The target, an EthD domain-containing protein from Alphaproteobacteria: MPITLQVIYPASADASFDYDYYLDSHLPLVQEHWGEMIEGVEVAKGLASGPDVPPAYLVITTITFPDMETLDKAMGEAGGVIVDDVPNFTNVRPQILIGELIHG

The starting binder, a nanobody: EVQLVESGGGLVQPGGSLRLSCAASGFLFELYGMSWVRQAPGKGLEWIGRIGILGSTDYNPSLKSLVTISRDNSKNTLYLQMNSLRAEDTATYYCARVYLGYEDPIGGLDIWGQGTTVTVSS

Predicted complex (target, then binder):
């Protein structure tokens, strides 16, 4: 049963996010360390949370693993390397949702 | 400032139990794996085990029956429970943050506490 790791960057008045660094440096770092363990990475940039409502979230990244054991291994092996890079592209404290892919 | 501070060490009799704590600050504790390492007087570093962000644990096989690692992300605190302590468990105990943990369980630790000393003696 595939397991998702969603990394969620909430929006706020003082939030900043370097999209070029994220796409050009951070995602390659993720691929370098986790590429053989993950089934996919999807990145959504927030556009809106309704008509004339700014997005509640700047970015939501979904990383799909084949199972929970693989996710645990990935985090234990190189999670620190990947998380340590976060201040290089954002001042936002990311939130994590670990989920089960029940349709897709 | 990134910081790890161990506490709970002290003198304990053989056969006793002890729970060590490690208070973390200055980083996203909930997103890092964490490890415990010890160093007996005059000896090298010995890896005790690690705990992942979901609470899964991996232990040094020689210590597995004697120790339990746990974490409380709401308190930014890592714990080491030790039971049935022996004189050879006398050591300085360090908590450390896992940066890259899979291939070298000690060499992949980037932030270390100053340690807390446990003495097992009658």
């Amino acid at each position: 049963m595939p397991i998702t790791l969603q990394v969620i960057y909430p929006a706020s008045a003082d939030a900043s996010f370097d999209y070029d660094y994220y796409l050009d440096s951070h995602l390659p770092l993720v691929q370098e360390h986790w590429g053989e363990m993950i089934e996919g990475v999807e990145v959504a940039k927030g556009l809106a949370s309704g008509p004339d409502v700014p997005p509640a979230y700047l970015v939501i990244t979904t990383i799909t693993f084949p199972d929970m054991e693989t996710l645990d291994k990935a985090m234990g092996e190189a999670g620190g390397v990947i998380v340590d890079d976060v201040p290089n592209f954002t001042n936002v404290r990311p939130q994590i949702l670990i989920g089960e892919l029940i349709h897709g | 400032e990134v910081q790890l501070v161990e506490s709970g060490g002290g003198l304990v009799q053989p056969g006793g139990s002890l729970r060590l704590s490690c208070a973390a600050s200055g980083f996203l504790f909930e997103l890092y794996g964490m490890s415990w390492v010890r160093q007996a007087p005059g000896k090298g570093l010995e890896w005790i085990g690690r705990i992942g962000i979901l609470g899964s644990t991996d232990y040094n096989p020689s210590l597995k029956s004697l120790v339990t690692i746990s974490r409380d992300n709401s308190k930014n605190t890592l714990y080491l429970q030790m039971n049935s302590l022996r004189a050879e468990d006398t050591a300085t105990y360090y908590c450390a943050r896992v940066y890259l943990g899979y291939e070298d369980p000690i060499g992949g630790l980037d932030i270390w506490g100053q340690g807390t000393t446990v003495t097992v003696s009658s």

The site combined a helical stretch of the target, from M68 to D84, with a loop carrying R93 and P94 and a strand carrying I96 and I98. Residues are numbered sequentially along each chain, not by an antibody scheme. All structures and binding outcomes here were predicted by computer rather than measured. Each trial was built on, and compared with, the best design so far, called the parent sequence.

## Trial 1: Y99M

Binder Y99, in CDR3, lay against target G80, V81 and D84 and shared a backbone hydrogen bond with V81. Methionine left predicted binding about the same and was not kept. M99 touched the same residues without the hydrogen bond, suggesting that the aromatic ring was dispensable.

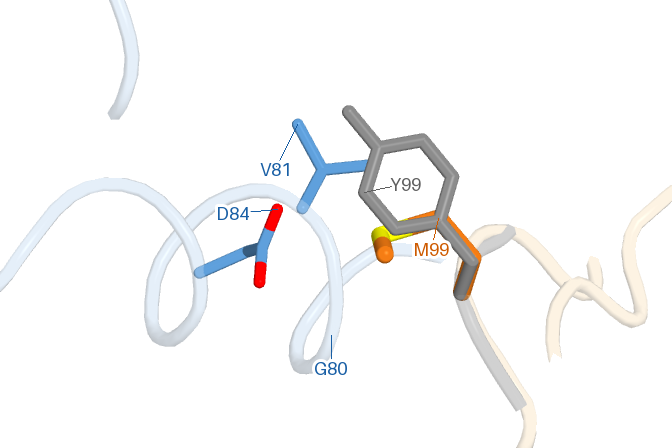
Y99M beside target G80, V81 and D84, with the old side chain in gray, the new one in orange and target residues in blue. Only one of the repeated predictions is pictured each time, with dashes for its possible hydrogen bonds; some don't hold up in repeat predictions, and the text doesn't count them.

## Trial 2: L31M

In CDR1, L31 rested on target V83 and I96. The substitution made no clear difference to predicted stability, so leucine stayed. M31 reached both partners, and one flexible hydrophobic side chain apparently stood in for another.

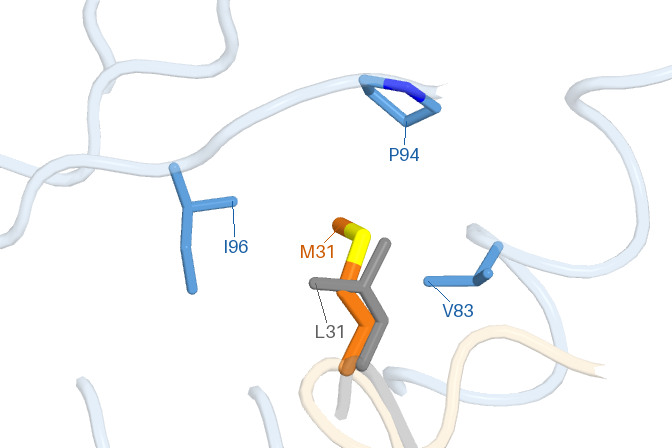
L31M with target V83, P94 and I96.

## Trial 3: Y99L

This trial again replaced the tyrosine lying over target G80, V81 and D84. Leucine was predicted to strengthen binding and entered the parent sequence. L99 still packed against G80 and V81, though without the V81 hydrogen bond, and binder G101 gained a backbone hydrogen bond with target G76. A compact, branched side chain may have let the loop settle better than tyrosine or methionine did.

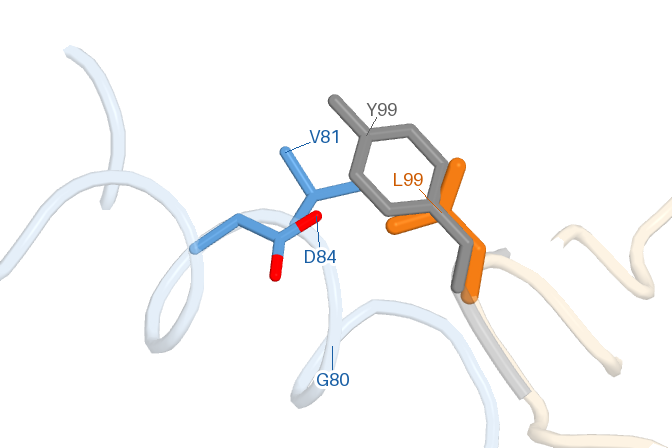
Y99L with target G80, V81 and D84.

## Trial 4: Y32W

Y32, in CDR1, covered target G80 and V83 and hydrogen-bonded to D84. Predicted binding held roughly steady, and tryptophan was not adopted. W32 touched all three residues but lost the hydrogen bond. Binder L99 gained a backbone bond to target V81, which may have compensated.

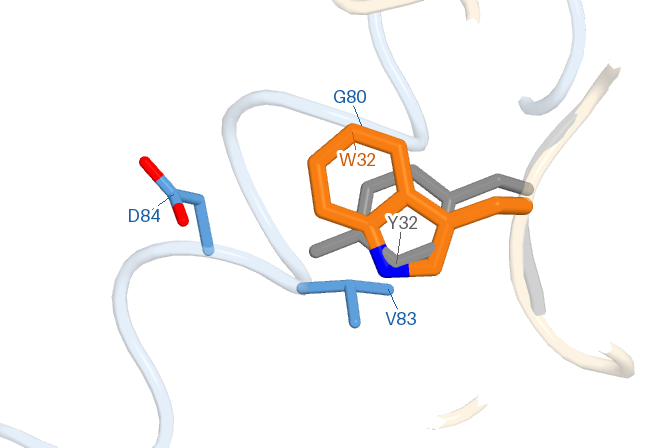
Y32W with target G80, V83 and D84.

## Trial 5: E30A

CDR1 residue E30 formed a salt bridge with target R93. Alanine was predicted to destabilize the complex severely, and glutamate stayed. The variant could not be placed reliably on the target, most likely because the charge pair was gone.

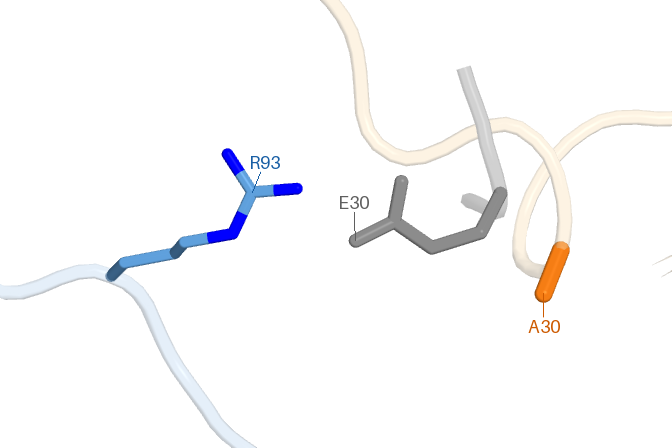
E30A with target R93.

## Trial 6: L31T

Threonine replaced the leucine that sat on target V83 and I96. This was predicted to weaken binding greatly and was discarded. No dependable binding arrangement emerged. Since methionine had been tolerated, threonine was probably too short and polar for this hydrophobic patch.

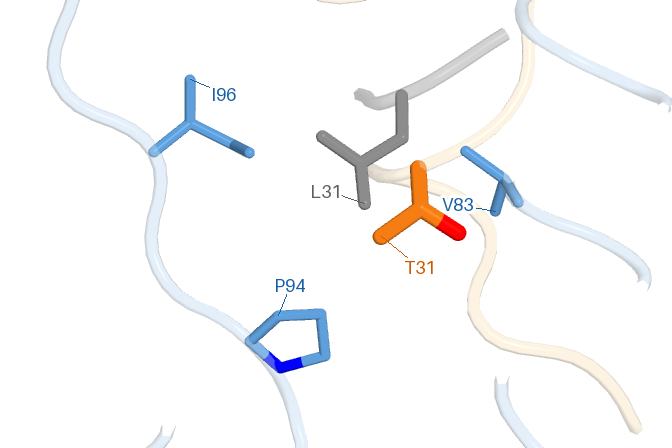
L31T with target V83, P94 and I96.

## Trial 7: I53L and Y102E

I53, in CDR2, touched target M75, while Y102, in CDR3, leaned on target K73 and E77. Together the substitutions left predicted stability essentially unchanged, and neither was kept. L53 maintained the M75 contact, as might be expected of a similar hydrophobic residue, whereas E102 found no lasting partner.

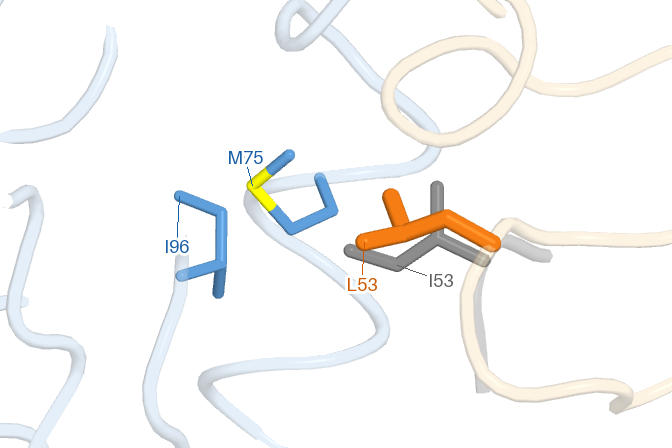
I53L with target M75 and I96.

## Trial 8: Y32R and V98N

Binder Y32 engaged target G80, V83 and D84, and binder V98, in CDR3, only grazed target G76 and G80. The pair was predicted to weaken binding sharply and was dropped. The modelled complex was too uncertain to interpret. Losing the aromatic packing or disturbing CDR3 could each have been responsible.

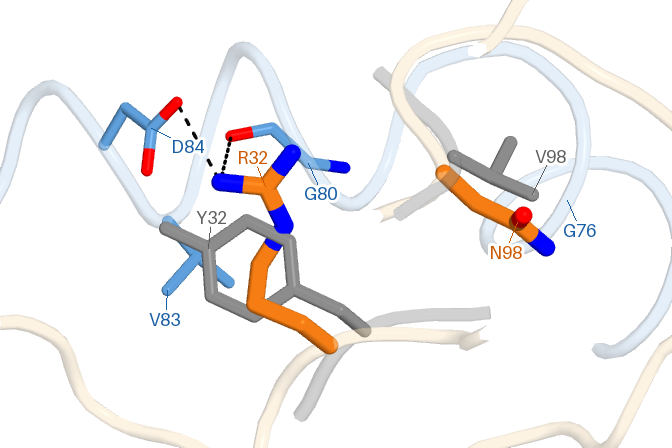
Y32R and V98N with target G76, G80, V83 and D84.

## Trial 9: L54F and G101Y

L54, in CDR2, nestled against target M68 and I98, and the backbone of binder G101 hydrogen-bonded to target G76 and E77. These substitutions were predicted to destabilize the complex, so the parent sequence stood. There was no trustworthy placement of the variant. Either ring might have crowded the interface, or the loop may have needed glycine's flexibility.

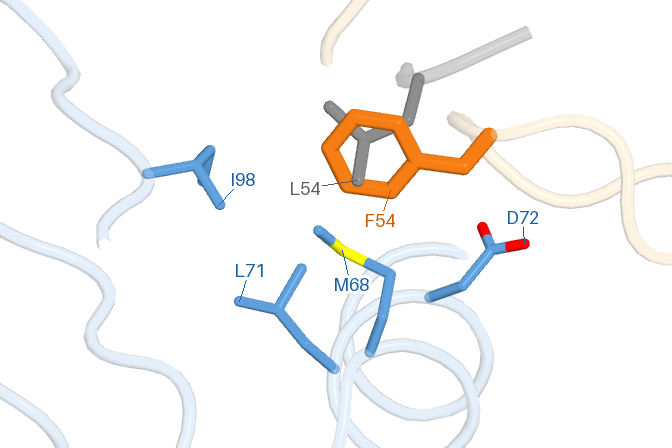
L54F with target M68, L71, D72 and I98.

## Trial 10: I53K

Here lysine replaced the isoleucine that contacted target M75. Predicted binding weakened dramatically, and I53 was retained. How the variant would sit remained unclear. Given that leucine had been accommodated, a plausible cause was the cost of burying a charge against a nonpolar surface.

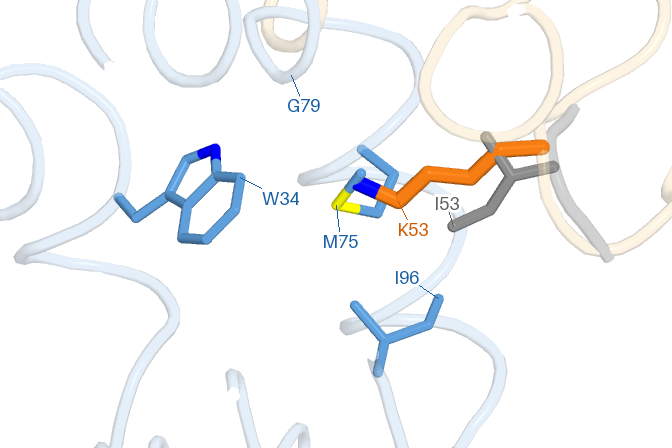
I53K laid onto the parent sequence's pose, with target W34, M75, G79 and I96.

## Trial 11: L28T

L28, in CDR1, lay across target R93 and P94. Threonine was predicted to weaken binding and was set aside. T28 still touched R93 but no longer reached P94, hinting that coverage of the proline mattered.

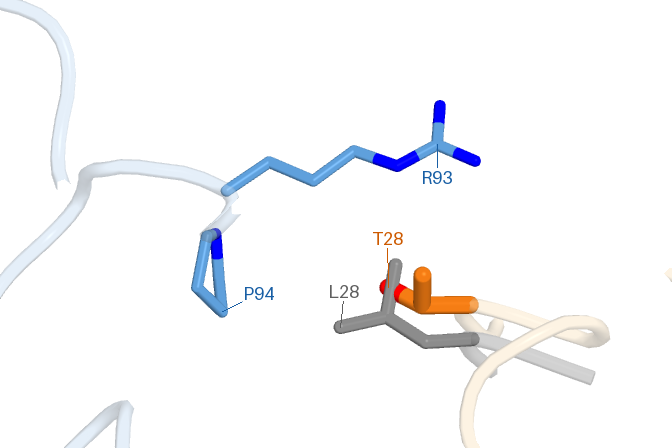
L28T with target R93 and P94.

## Trial 12: Y102D

Binder Y102, which leaned on target K73 and E77, was now changed alone. Aspartate was predicted to stabilize the complex and was carried forward. D102 made no persistent target contact, but binder L99 gained a backbone hydrogen bond with target V81 and a contact with D84. The benefit may have been indirect, although the contacts do not fully explain it: the same bond appeared in trial 7, with glutamate here, for no net gain.

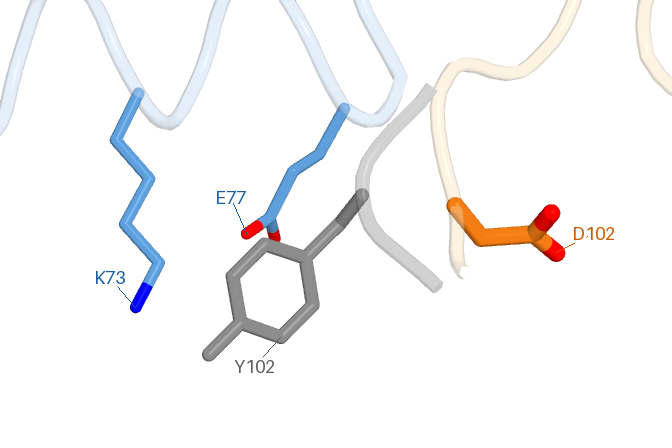
Y102D with target K73 and E77.

## Trial 13: L28Y and S56T

Binder L28 spanned target R93 and P94, and S56, in CDR2, hydrogen-bonded to target D72. The combination was predicted to strengthen binding, and both substitutions joined the parent sequence. Y28 and T56 preserved those interactions, while binder L54 picked up target L71 and D72. A ring may suit the flat faces of arginine and proline, and threonine may have steadied CDR2, but their contributions could not be separated.

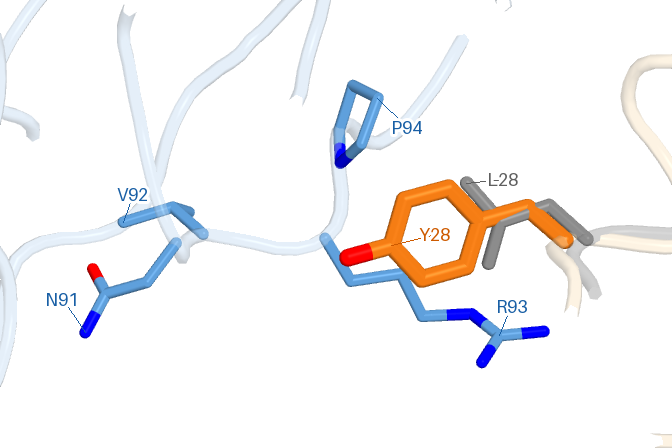
L28Y with target N91, V92, R93 and P94.

## Trial 14: Y28D and R97Y

Binder Y28 covered target R93 and P94, while R97, in CDR3, formed a salt bridge with target D84. A large destabilization was predicted, and neither substitution was kept. D28 gained a salt bridge with R93 but lost P94, and Y97 only brushed D84. Giving up the proline contact, the original charge pair or both probably outweighed the new bridge.

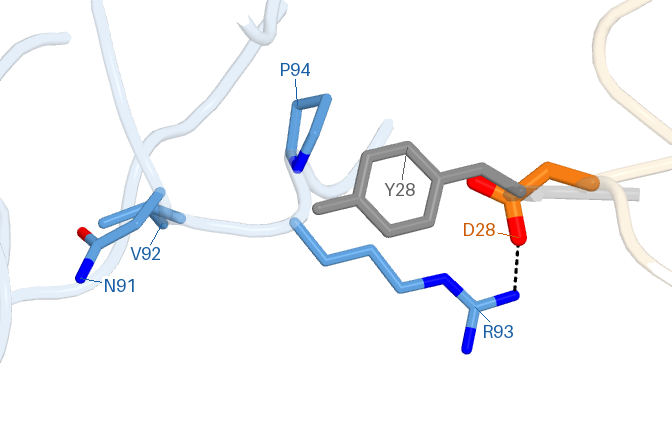
Y28D with target N91, V92, R93 and P94.

## Trial 15: L100H

In CDR3, L100 touched target A78 and V81. Histidine was predicted to strengthen binding and became part of the parent sequence. H100 kept only the V81 contact, but neighboring L99 added a backbone hydrogen bond with target G80. The gain may therefore have come from a better backbone fit.

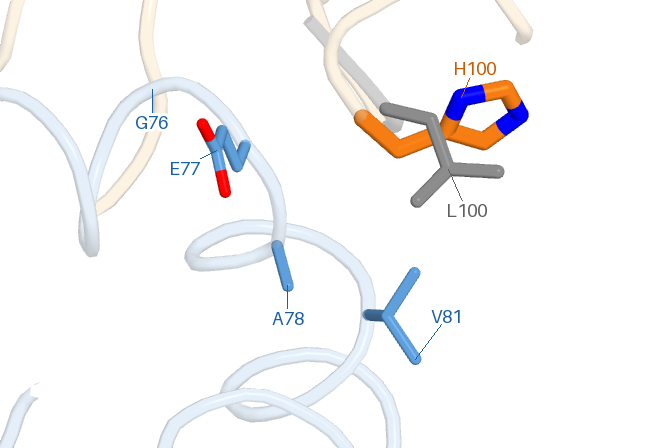
L100H with target G76, E77, A78 and V81.

## Trial 16: F29S

F29, in CDR1, made only glancing contact with target R93. Serine was predicted to destabilize the complex greatly, so phenylalanine remained. S29 had no consistent target contact, a loss too small to explain the result. Phenylalanine here often points into a nanobody's core, and it may have held CDR1 in shape.

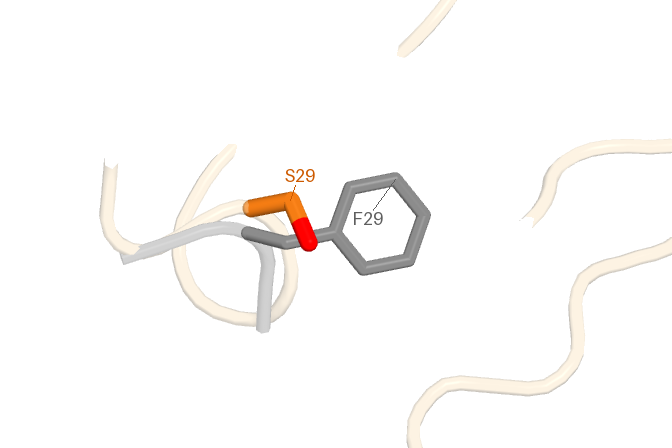
F29S, with no target residue close enough to be drawn.

## Trial 17: Y32W

In the updated parent sequence, Y32 lay on target G80 and V83 and hydrogen-bonded to both the backbone and side chain of D84. This time tryptophan was predicted to weaken binding, and it was left out. W32 touched all three residues but made neither bond, and binder L54 and T56 lost hold of target D72. Compared with trial 4, there were seemingly more interactions for the bulkier ring to disrupt.

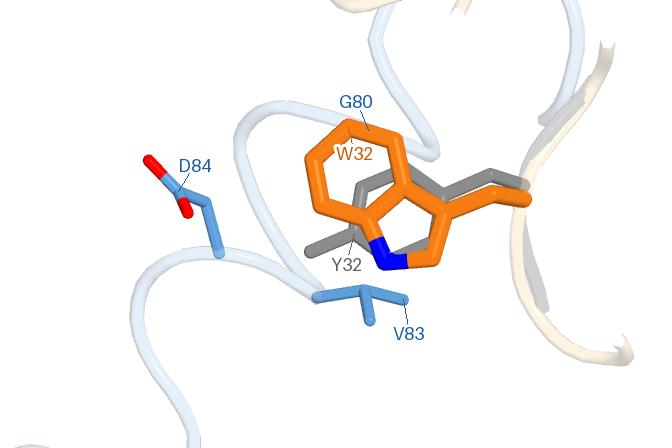
Y32W with target G80, V83 and D84.

## Trial 18: Y28E

Glutamate replaced the tyrosine lying across target R93 and P94. The substitution was predicted to weaken binding severely and was rejected. E28 formed a salt bridge with R93, but both it and binder L31 lost target P94. As with threonine and aspartate, uncovering the proline appeared costly, even with a new charge pair available.

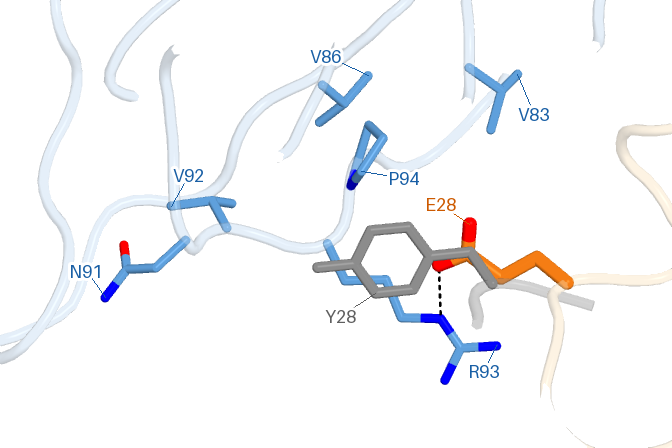
Y28E with target V83, V86, N91, V92, R93 and P94.

## What this target wants

The best design carried L28Y, S56T, Y99L, L100H and Y102D. It was predicted to bind far more strongly than the starting nanobody, with a confidently modelled interface.

Its sequence: EVQLVESGGGLVQPGGSLRLSCAASGFYFELYGMSWVRQAPGKGLEWIGRIGILGTTDYNPSLKSLVTISRDNSKNTLYLQMNSLRAEDTATYYCARVLHGDEDPIGGLDIWGQGTTVTVSS

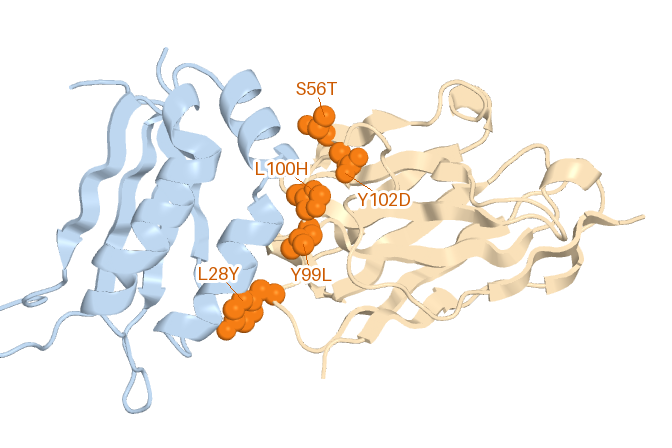
The whole final complex, with the target in pale blue, the binder in pale orange and side chains that differ from the start as orange spheres.

The predictions favored a CDR1 that combined hydrophobic packing with well-placed polar partners. That meant tyrosine or leucine at binder position 28 to cover target R93 and P94, glutamate at 30 to pair with R93, leucine or methionine at 31 for target V83 and I96, and tyrosine at 32 to hydrogen-bond to target D84. Binder F29 probably supported the loop from within.

In CDR2, they favored aliphatic residues at 53 and 54, facing target M75, L71 and I98, and a small hydroxyl side chain at 56 for target D72. The preferred CDR3 used L99, H100 and G101 to lay its backbone along target G76 to V81, with aspartate at 102. It also retained the bridge from binder R97 to target D84, though neither R97 nor G101 was tested alone.

The predictions argued against short polar or acidic residues at binder position 28, a small polar residue at 29 or 31, tryptophan at 32, lysine at 53, and removing the acid at 30. An extra salt bridge to target R93 was no substitute, in these models, for packing against P94.